# Nanobody substitutions at a dynein light chain interface

The site on this dynein light chain from Opisthorchiidae posed a mixed chemical problem. A binder had to cover aromatic and aliphatic side chains, satisfy exposed backbone hydrogen-bonding groups, and accommodate a neighbouring helix bearing both positive and negative charge.

Target sequence: MSQAILQKGDMSSDQQGELLKLANDLMEKAGNPVKVASNLRDEMNKRYGPAWQCVVGRDFSSFITFEKGTFAEFMIGDYDFVVFKWSKKDK

Starting nanobody (VHH): QVQLQESGGGSVQAGGSLTLSCAASGYTDSILIFGWFRQAPGKENEGVAAINVQTDDTTYADSVKGRFTISRDNAKDTVYLRMNSLKPEDTAIYYCASLVRPPDPRKLEDYWGQGTQVTVSS

Backbone model:
Amino acid sequence: MSQAILQKGDMSSDQQGELLKLANDLMEKAGNPVKVASNLRDEMNKRYGPAWQCVVGRDFSSFITFEKGTFAEFMIGDYDFVVFKWSKKDK
Amino acid sequence: QVQLQESGGGSVQAGGSLTLSCAASGYTDSILIFGWFRQAPGKENEGVAAINVQTDDTTYADSVKGRFTISRDNAKDTVYLRMNSLKPEDTAIYYCASLVRPPDPRKLEDYWGQGTQVTVSS
């Protein structure tokens, strides 16, 4: 399985690095992108509080509301992962 | 497009229970995740609970674990938040949200309800 390759996002360089390493470790352990997504969400919630979400799929774009500095999109092989802290904004 | 309508809010004394409902309409076949959020006066919006529509996998904020349960009706596009052992700190406007990915275009979008008030008095 390929390593995680960042596509875009607004996280800090340090947080991106931690996220990608975590994604790689989870994929190596689970081998299942749906499990990687759920485990990654759970770990981010544990580290940084709710309400992190992780969605996996193929060839999609995002128009969602999230806390600034918490968005990343990366790929493992052909799978596209989007990670963010889901948030209601009044704008 | 998805529309969300919350119901079931109200006033209750500490230790009591309420169940919130959220009915989804419109483009509901493409909903991936339902979420409940809350905003207390003077505080930032916080995530309370979420459920994955395909797997029924659930997540909770630490402050509500063991007291709140998110669930959904498989036959209807309705999500619930059963709130037990309510505390005054649970007083907030509760919002239903959905994360949606239609097949064409493949665009991950979120939709939010208008909110329902929950008031927990001592």

Residues are numbered sequentially along each chain, without an antibody numbering scheme. All structures were computed, and each substitution's effect was inferred from the predicted interface rather than measured. Every substitution was made in the nanobody and compared with the running best, initially the starting design.

## Round 1: D110G

Asp110 in CDR3 lay against the target's Ile64, Thr65 and Trp86, hydrogen-bonding to Trp86 and to both the side chain and backbone of Thr65. With glycine there, the design ranked far lower. No reliable binding mode emerged, probably because the carboxylate had anchored this end of the loop.

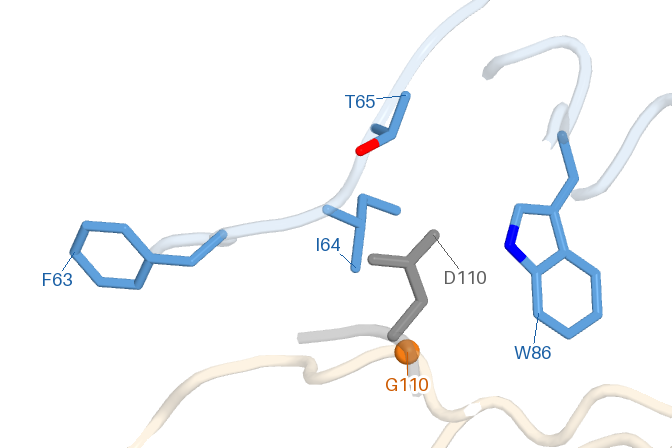
D110G beside target Phe63, Ile64, Thr65 and Trp86, with the old side chain gray, the new one orange and target residues blue. Dashes in these pictures mark polar contacts in a single prediction; the text counts only contacts that most of the models share.

## Round 2: G35P

Gly35 in CDR1 only grazed the target's Trp86. The predicted effect of proline was strongly negative, and the complex could not be modelled with confidence. So slight a contact explained little, but proline's ring and missing amide hydrogen may have disturbed the nanobody's fold.

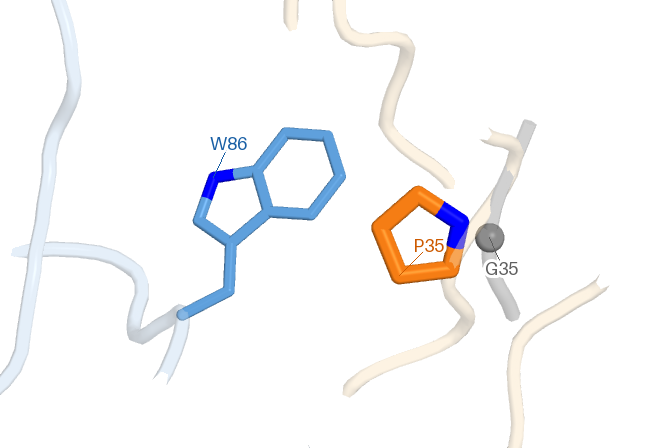
G35P near target Trp86.

## Round 3: E109L

Glu109 in CDR3 made marginal contact with the target's Phe63 and Ile64. The leucine variant ranked far higher and became the running best. Leu109 packed against Phe63, while the nanobody's Leu99 gained contacts with target Gln53 and Ile64. In this design, a nonpolar neighbour for the aromatic ring may have helped the loop settle.

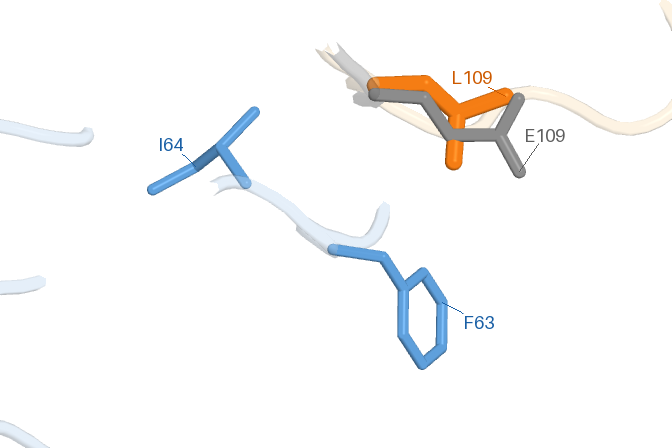
E109L beside target Phe63 and Ile64.

## Round 4: L109F

Leu109, resting on the target's Phe63, was changed to phenylalanine. The predicted effect was strongly negative, leaving no trustworthy placement of the nanobody. Hydrophobicity alone was evidently insufficient, and the rigid ring was perhaps too bulky.

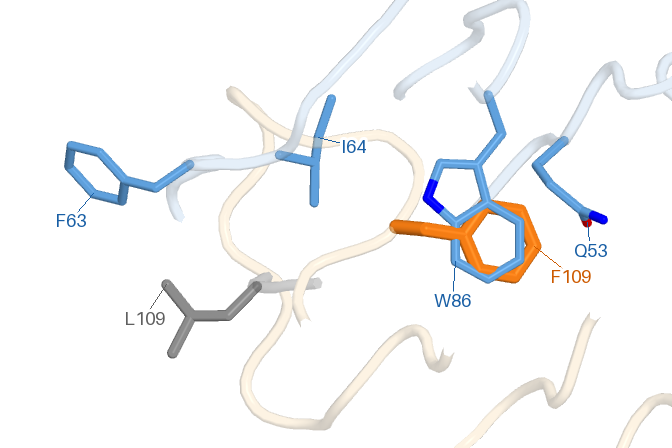
L109F, laid onto the earlier design's pose, with target Gln53, Phe63, Ile64 and Trp86.

## Round 5: R106D

Arg106 in CDR3 hydrogen-bonded to the backbone of target Arg58, touched Asp59 and Phe60, and paired backbones with Ser61. Aspartate ranked lower. It kept only the Phe60 and Ser61 interactions, and elsewhere the nanobody lost contacts with target Arg41, Pro50 and Phe60 while gaining a hydrogen bond to Lys88. A negative charge near Asp59 was plausibly unfavorable.

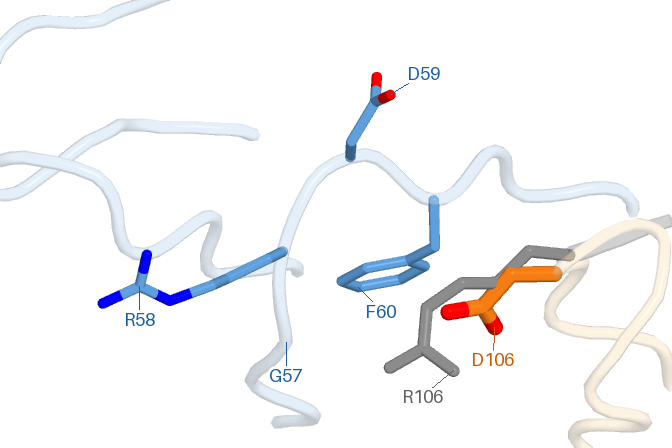
R106D beside target Gly57, Arg58, Asp59 and Phe60.

## Round 6: K107Q

Lys107 in CDR3 leaned on the target's Phe63. Glutamine left the ranking essentially unchanged and was not kept. It made the same contact, suggesting that the side chain's hydrocarbon stem mattered more than its charge. The nanobody's Asn45 also gained a hydrogen bond to the backbone of target Lys88, without evident benefit.

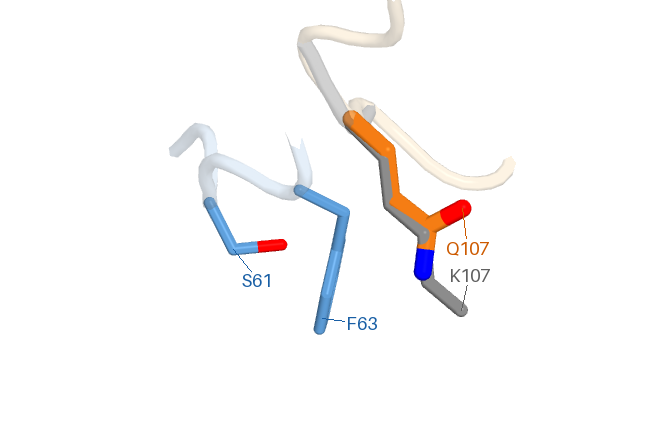
K107Q beside target Ser61 and Phe63.

## Round 7: R101Y

Arg101 in CDR3 hydrogen-bonded to the backbone of target Val56 and lay against Phe60. Tyrosine had a large negative predicted effect. It retained the Phe60 contact but lost the hydrogen bond, and the nanobody's Leu99 lost touch with target Ile64. Arginine's long, flexible donor probably reached a carbonyl that tyrosine could not.

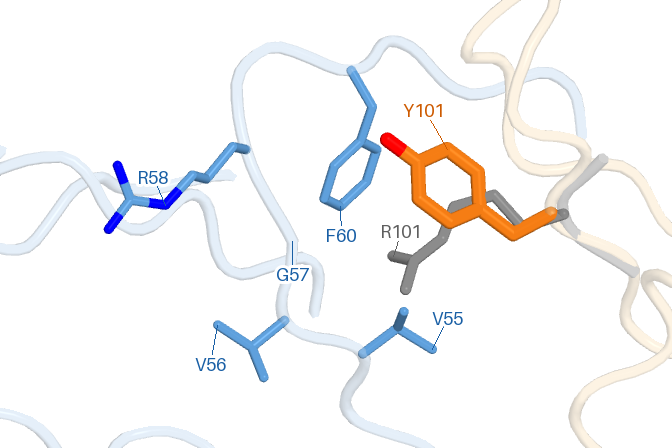
R101Y with target Val55, Val56, Gly57, Arg58 and Phe60.

## Round 8: R106S

Arg106, spanning the target's Arg58 to Ser61, was shortened to serine. The variant ranked about level with the running best, which stayed in place. Ser106 preserved the Phe60 contact and backbone pairing with Ser61, so the lost Arg58 and Asp59 interactions appeared dispensable.

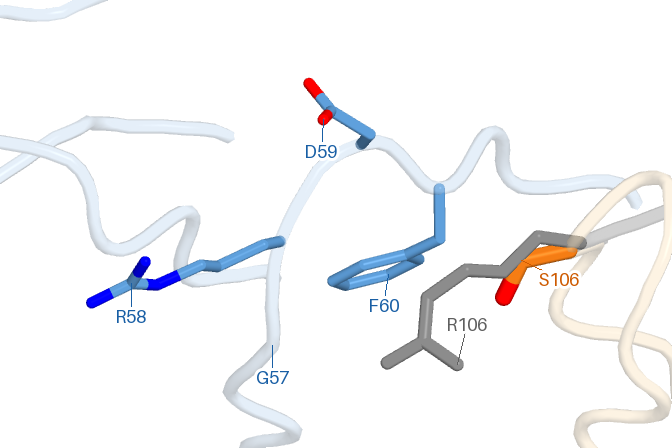
R106S beside target Gly57, Arg58, Asp59 and Phe60.

## Round 9: R106F

Phenylalanine next replaced Arg106 alongside the target's Arg58 to Ser61. This design ranked far lower. Phe106 kept the same partners as serine had, although the nanobody's Ala61 left target Pro50. The contacts did not explain so large a drop; a bulky ring may have suited this partly polar loop poorly.

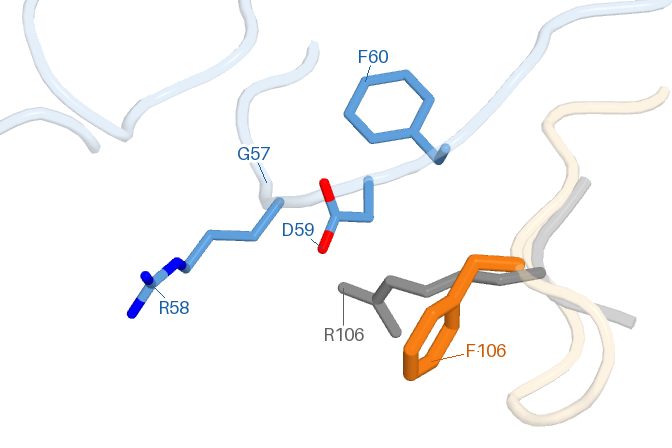
R106F beside target Gly57, Arg58, Asp59 and Phe60.

## Round 10: L99I

Leu99 in CDR3 nestled among the target's Gln53, Ile64, Phe84 and Trp86. For its isomer isoleucine, the predicted effect was negative. Ile99 held the other contacts but missed Ile64, suggesting that branching closer to the backbone fitted this surface less well.

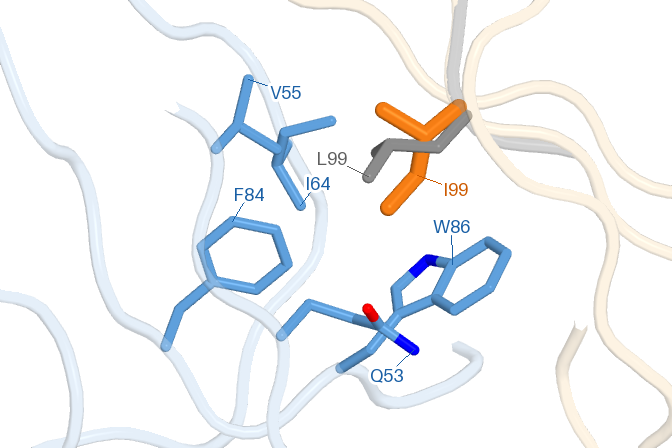
L99I among target Gln53, Val55, Ile64, Phe84 and Trp86.

## Round 11: L99G

Glycine removed the Leu99 side chain from the same patch of target Gln53, Ile64, Phe84 and Trp86. The design ranked far lower, with no dependable docked arrangement. The substitution probably left a cavity in the hydrophobic centre of the interface.

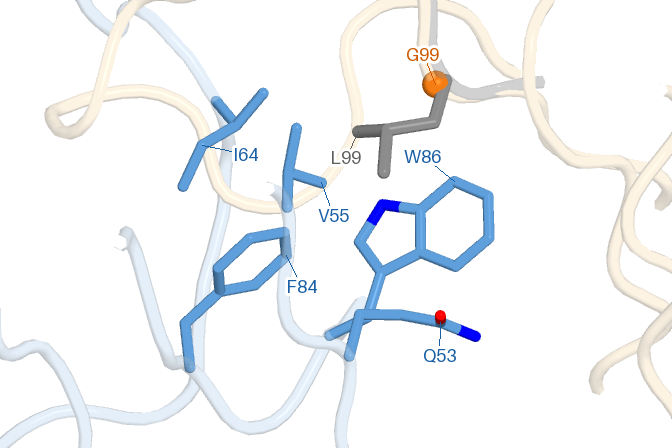
L99G, laid onto the earlier design's pose, with target Gln53, Val55, Ile64, Phe84 and Trp86.

## Round 12: L99N

Asparagine offered a polar group of roughly Leu99's shape to the target's Gln53, Ile64, Phe84 and Trp86. The predicted effect was strongly negative, and the nanobody's position was again uncertain. Burying an amide on this mostly nonpolar surface likely cost hydration without supplying hydrogen-bond partners.

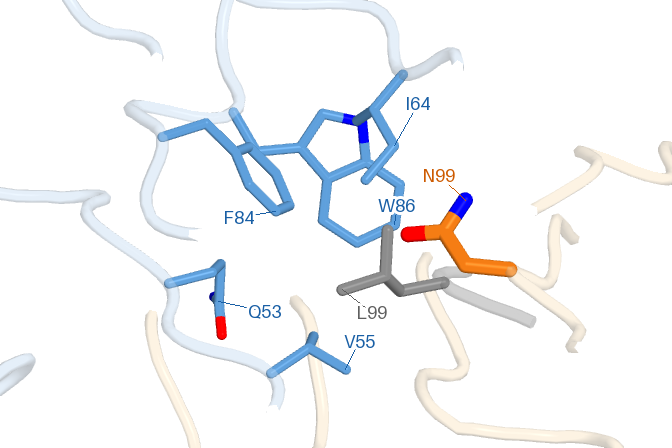
L99N among target Gln53, Val55, Ile64, Phe84 and Trp86.

## Round 13: I33A

Ile33 in CDR1 pressed against the target's Gln53. Alanine ranked higher and joined E109L in the running best. Ala33 merely brushed Gln53 and Trp86, but the nanobody's Leu32 now reached target Val55, and its Asn45 hydrogen-bonded to the backbone of target Lys88. Less bulk may have let the nanobody reseat, even though its Thr59 left target Arg41, its Leu99 left Ile64, and its Asp57 approached the like-charged Asp42.

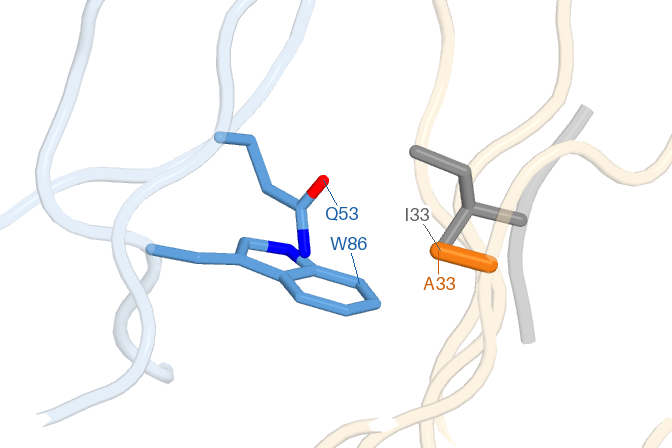
I33A near target Gln53 and Trp86.

## Round 14: R101Y

Tyrosine was tried in the updated design, where Arg101 touched target Val55 and Phe60 and hydrogen-bonded to the Val56 backbone. Once more it ranked far lower. Only its Phe60 contact survived, and the nanobody's Leu108 lost its own contact with that ring. The repeat supported a role for arginine's backbone hydrogen bond.

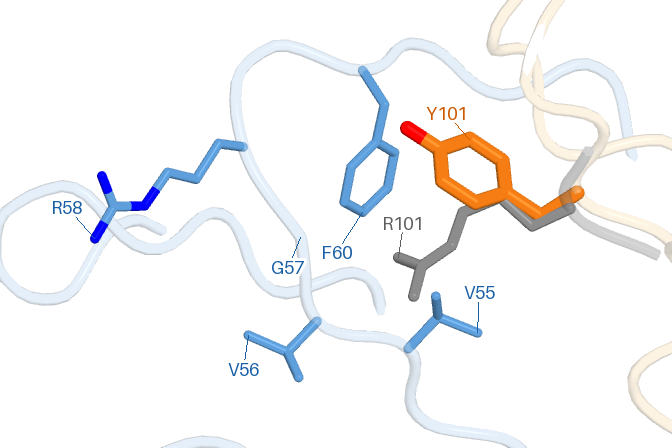
R101Y with target Val55, Val56, Gly57, Arg58 and Phe60.

## Round 15: R106G

Arg106 now hydrogen-bonded to the backbones of target Arg58, Asp59 and Ser61 and lay against Phe60. Glycine's predicted effect was negative. Just the Ser61 pairing remained, and the nanobody's Arg101 slipped off target Val55. Unlike serine, glycine gave up the Phe60 contact, and it may also have loosened the loop.

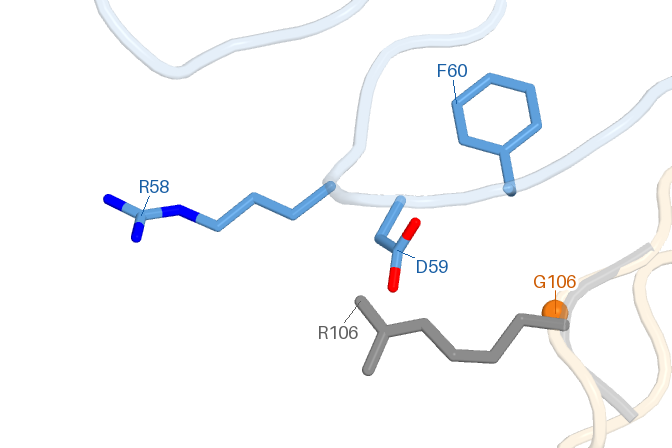
R106G beside target Arg58, Asp59 and Phe60.

## Round 16: N52D

Asn52 in CDR2 sat at the fringe of the target's helical Arg41. With aspartate, the design ranked higher, and the substitution was carried forward. Asp52 packed against Arg41 and formed a salt bridge with it. Adding a complementary charge with almost no change in size was the likely benefit.

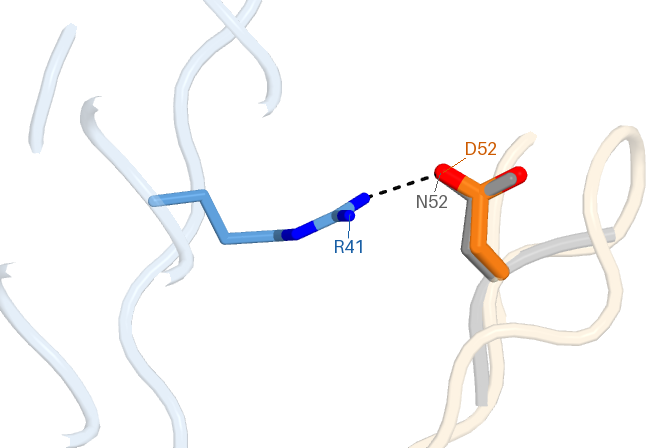
N52D beside target Arg41.

## Round 17: L109E

Leu109, still against the target's Phe63, was returned to glutamate. The predicted effect was neutral, and leucine stayed. Glu109 again only skimmed Phe63 and Ile64. Leucine's earlier advantage thus seemed to depend on context, perhaps because I33A and N52D together now steadied the interface.

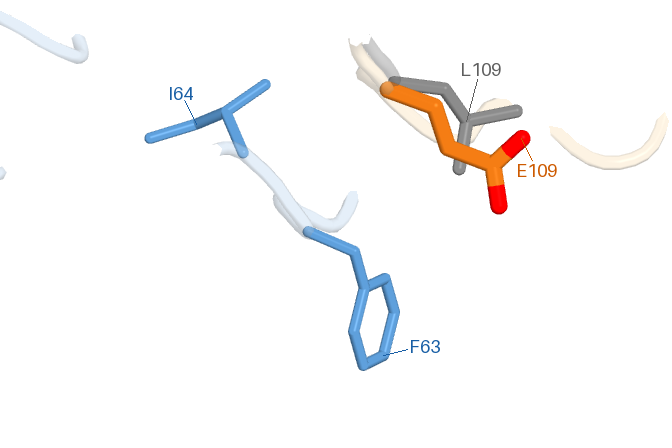
L109E beside target Phe63 and Ile64.

## Round 18: D57A

Asp57 in CDR2 formed a salt bridge with target Arg41 but also lay close to Asp42. Alanine ranked about the same and was not adopted. It scarcely reached Arg41, while the nanobody's Thr59 gained contact with target Pro50. Lost attraction and relieved repulsion may have cancelled, with the nanobody's Asp52 still available to Arg41.

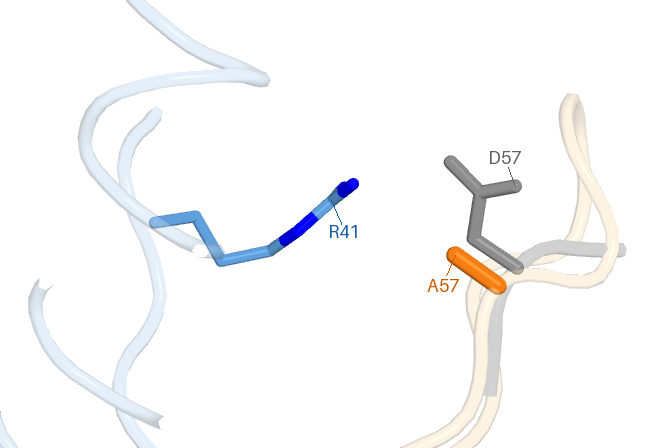
D57A near target Arg41.

## Round 19: K107Q

Lys107, lying on the target's Phe63, was again exchanged for glutamine. The ranking hardly moved, so lysine remained. Gln107 kept the Phe63 contact, further suggesting that the charge contributed little.

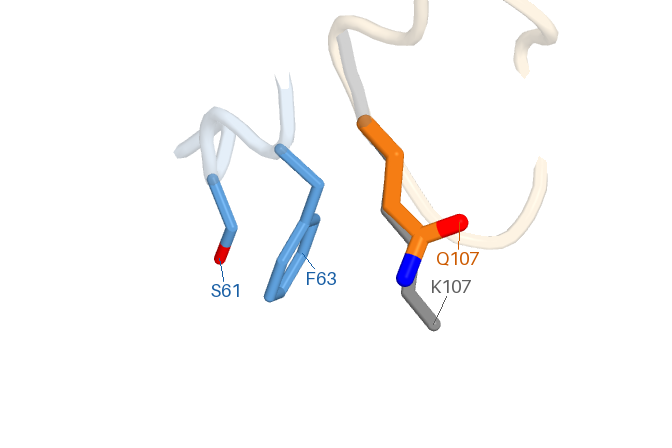
K107Q beside target Ser61 and Phe63.

## The resulting design

The best design overall carried I33A, N52D and E109L. It ranked far higher than the start, and its interface was predicted with confidence.

Final nanobody: QVQLQESGGGSVQAGGSLTLSCAASGYTDSILAFGWFRQAPGKENEGVAAIDVQTDDTTYADSVKGRFTISRDNAKDTVYLRMNSLKPEDTAIYYCASLVRPPDPRKLLDYWGQGTQVTVSS

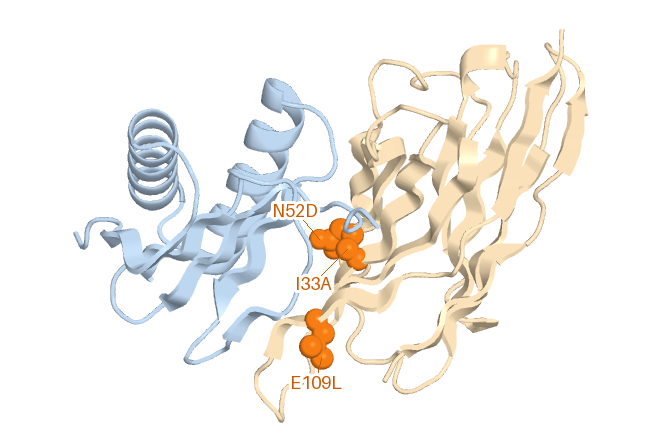
The final complex, with the target pale blue, the nanobody pale orange and side chains that differ from the start as orange spheres.

## What the predictions favored for this target

The predictions favored an interface carried by CDR3: leucine at 99 against target Phe84 and Trp86, a long hydrogen-bond donor in Arg101 for the Val56 backbone, and the Asp110 carboxylate at Thr65 and Trp86. The nanobody's Leu108 also covered hydrophobic residues and paired backbones with target Ser61 and Phe63, while its framework Phe37 and Trp112 flanked Trp86, although none of these was varied.

Around that core, the predictions preferred a small side chain at nanobody position 33 and an acid at 52 facing target Arg41. Leucine at 109 helped early but was later interchangeable with glutamate. Position 106 accepted arginine or serine, 107 lysine or glutamine, and 57 aspartate or alanine.

The substitutions predicted to be worth avoiding were aromatic rings at 101, 106 and 109, glycine at 99, 106 and 110, aspartate at 106, asparagine or isoleucine at 99, and proline at 35.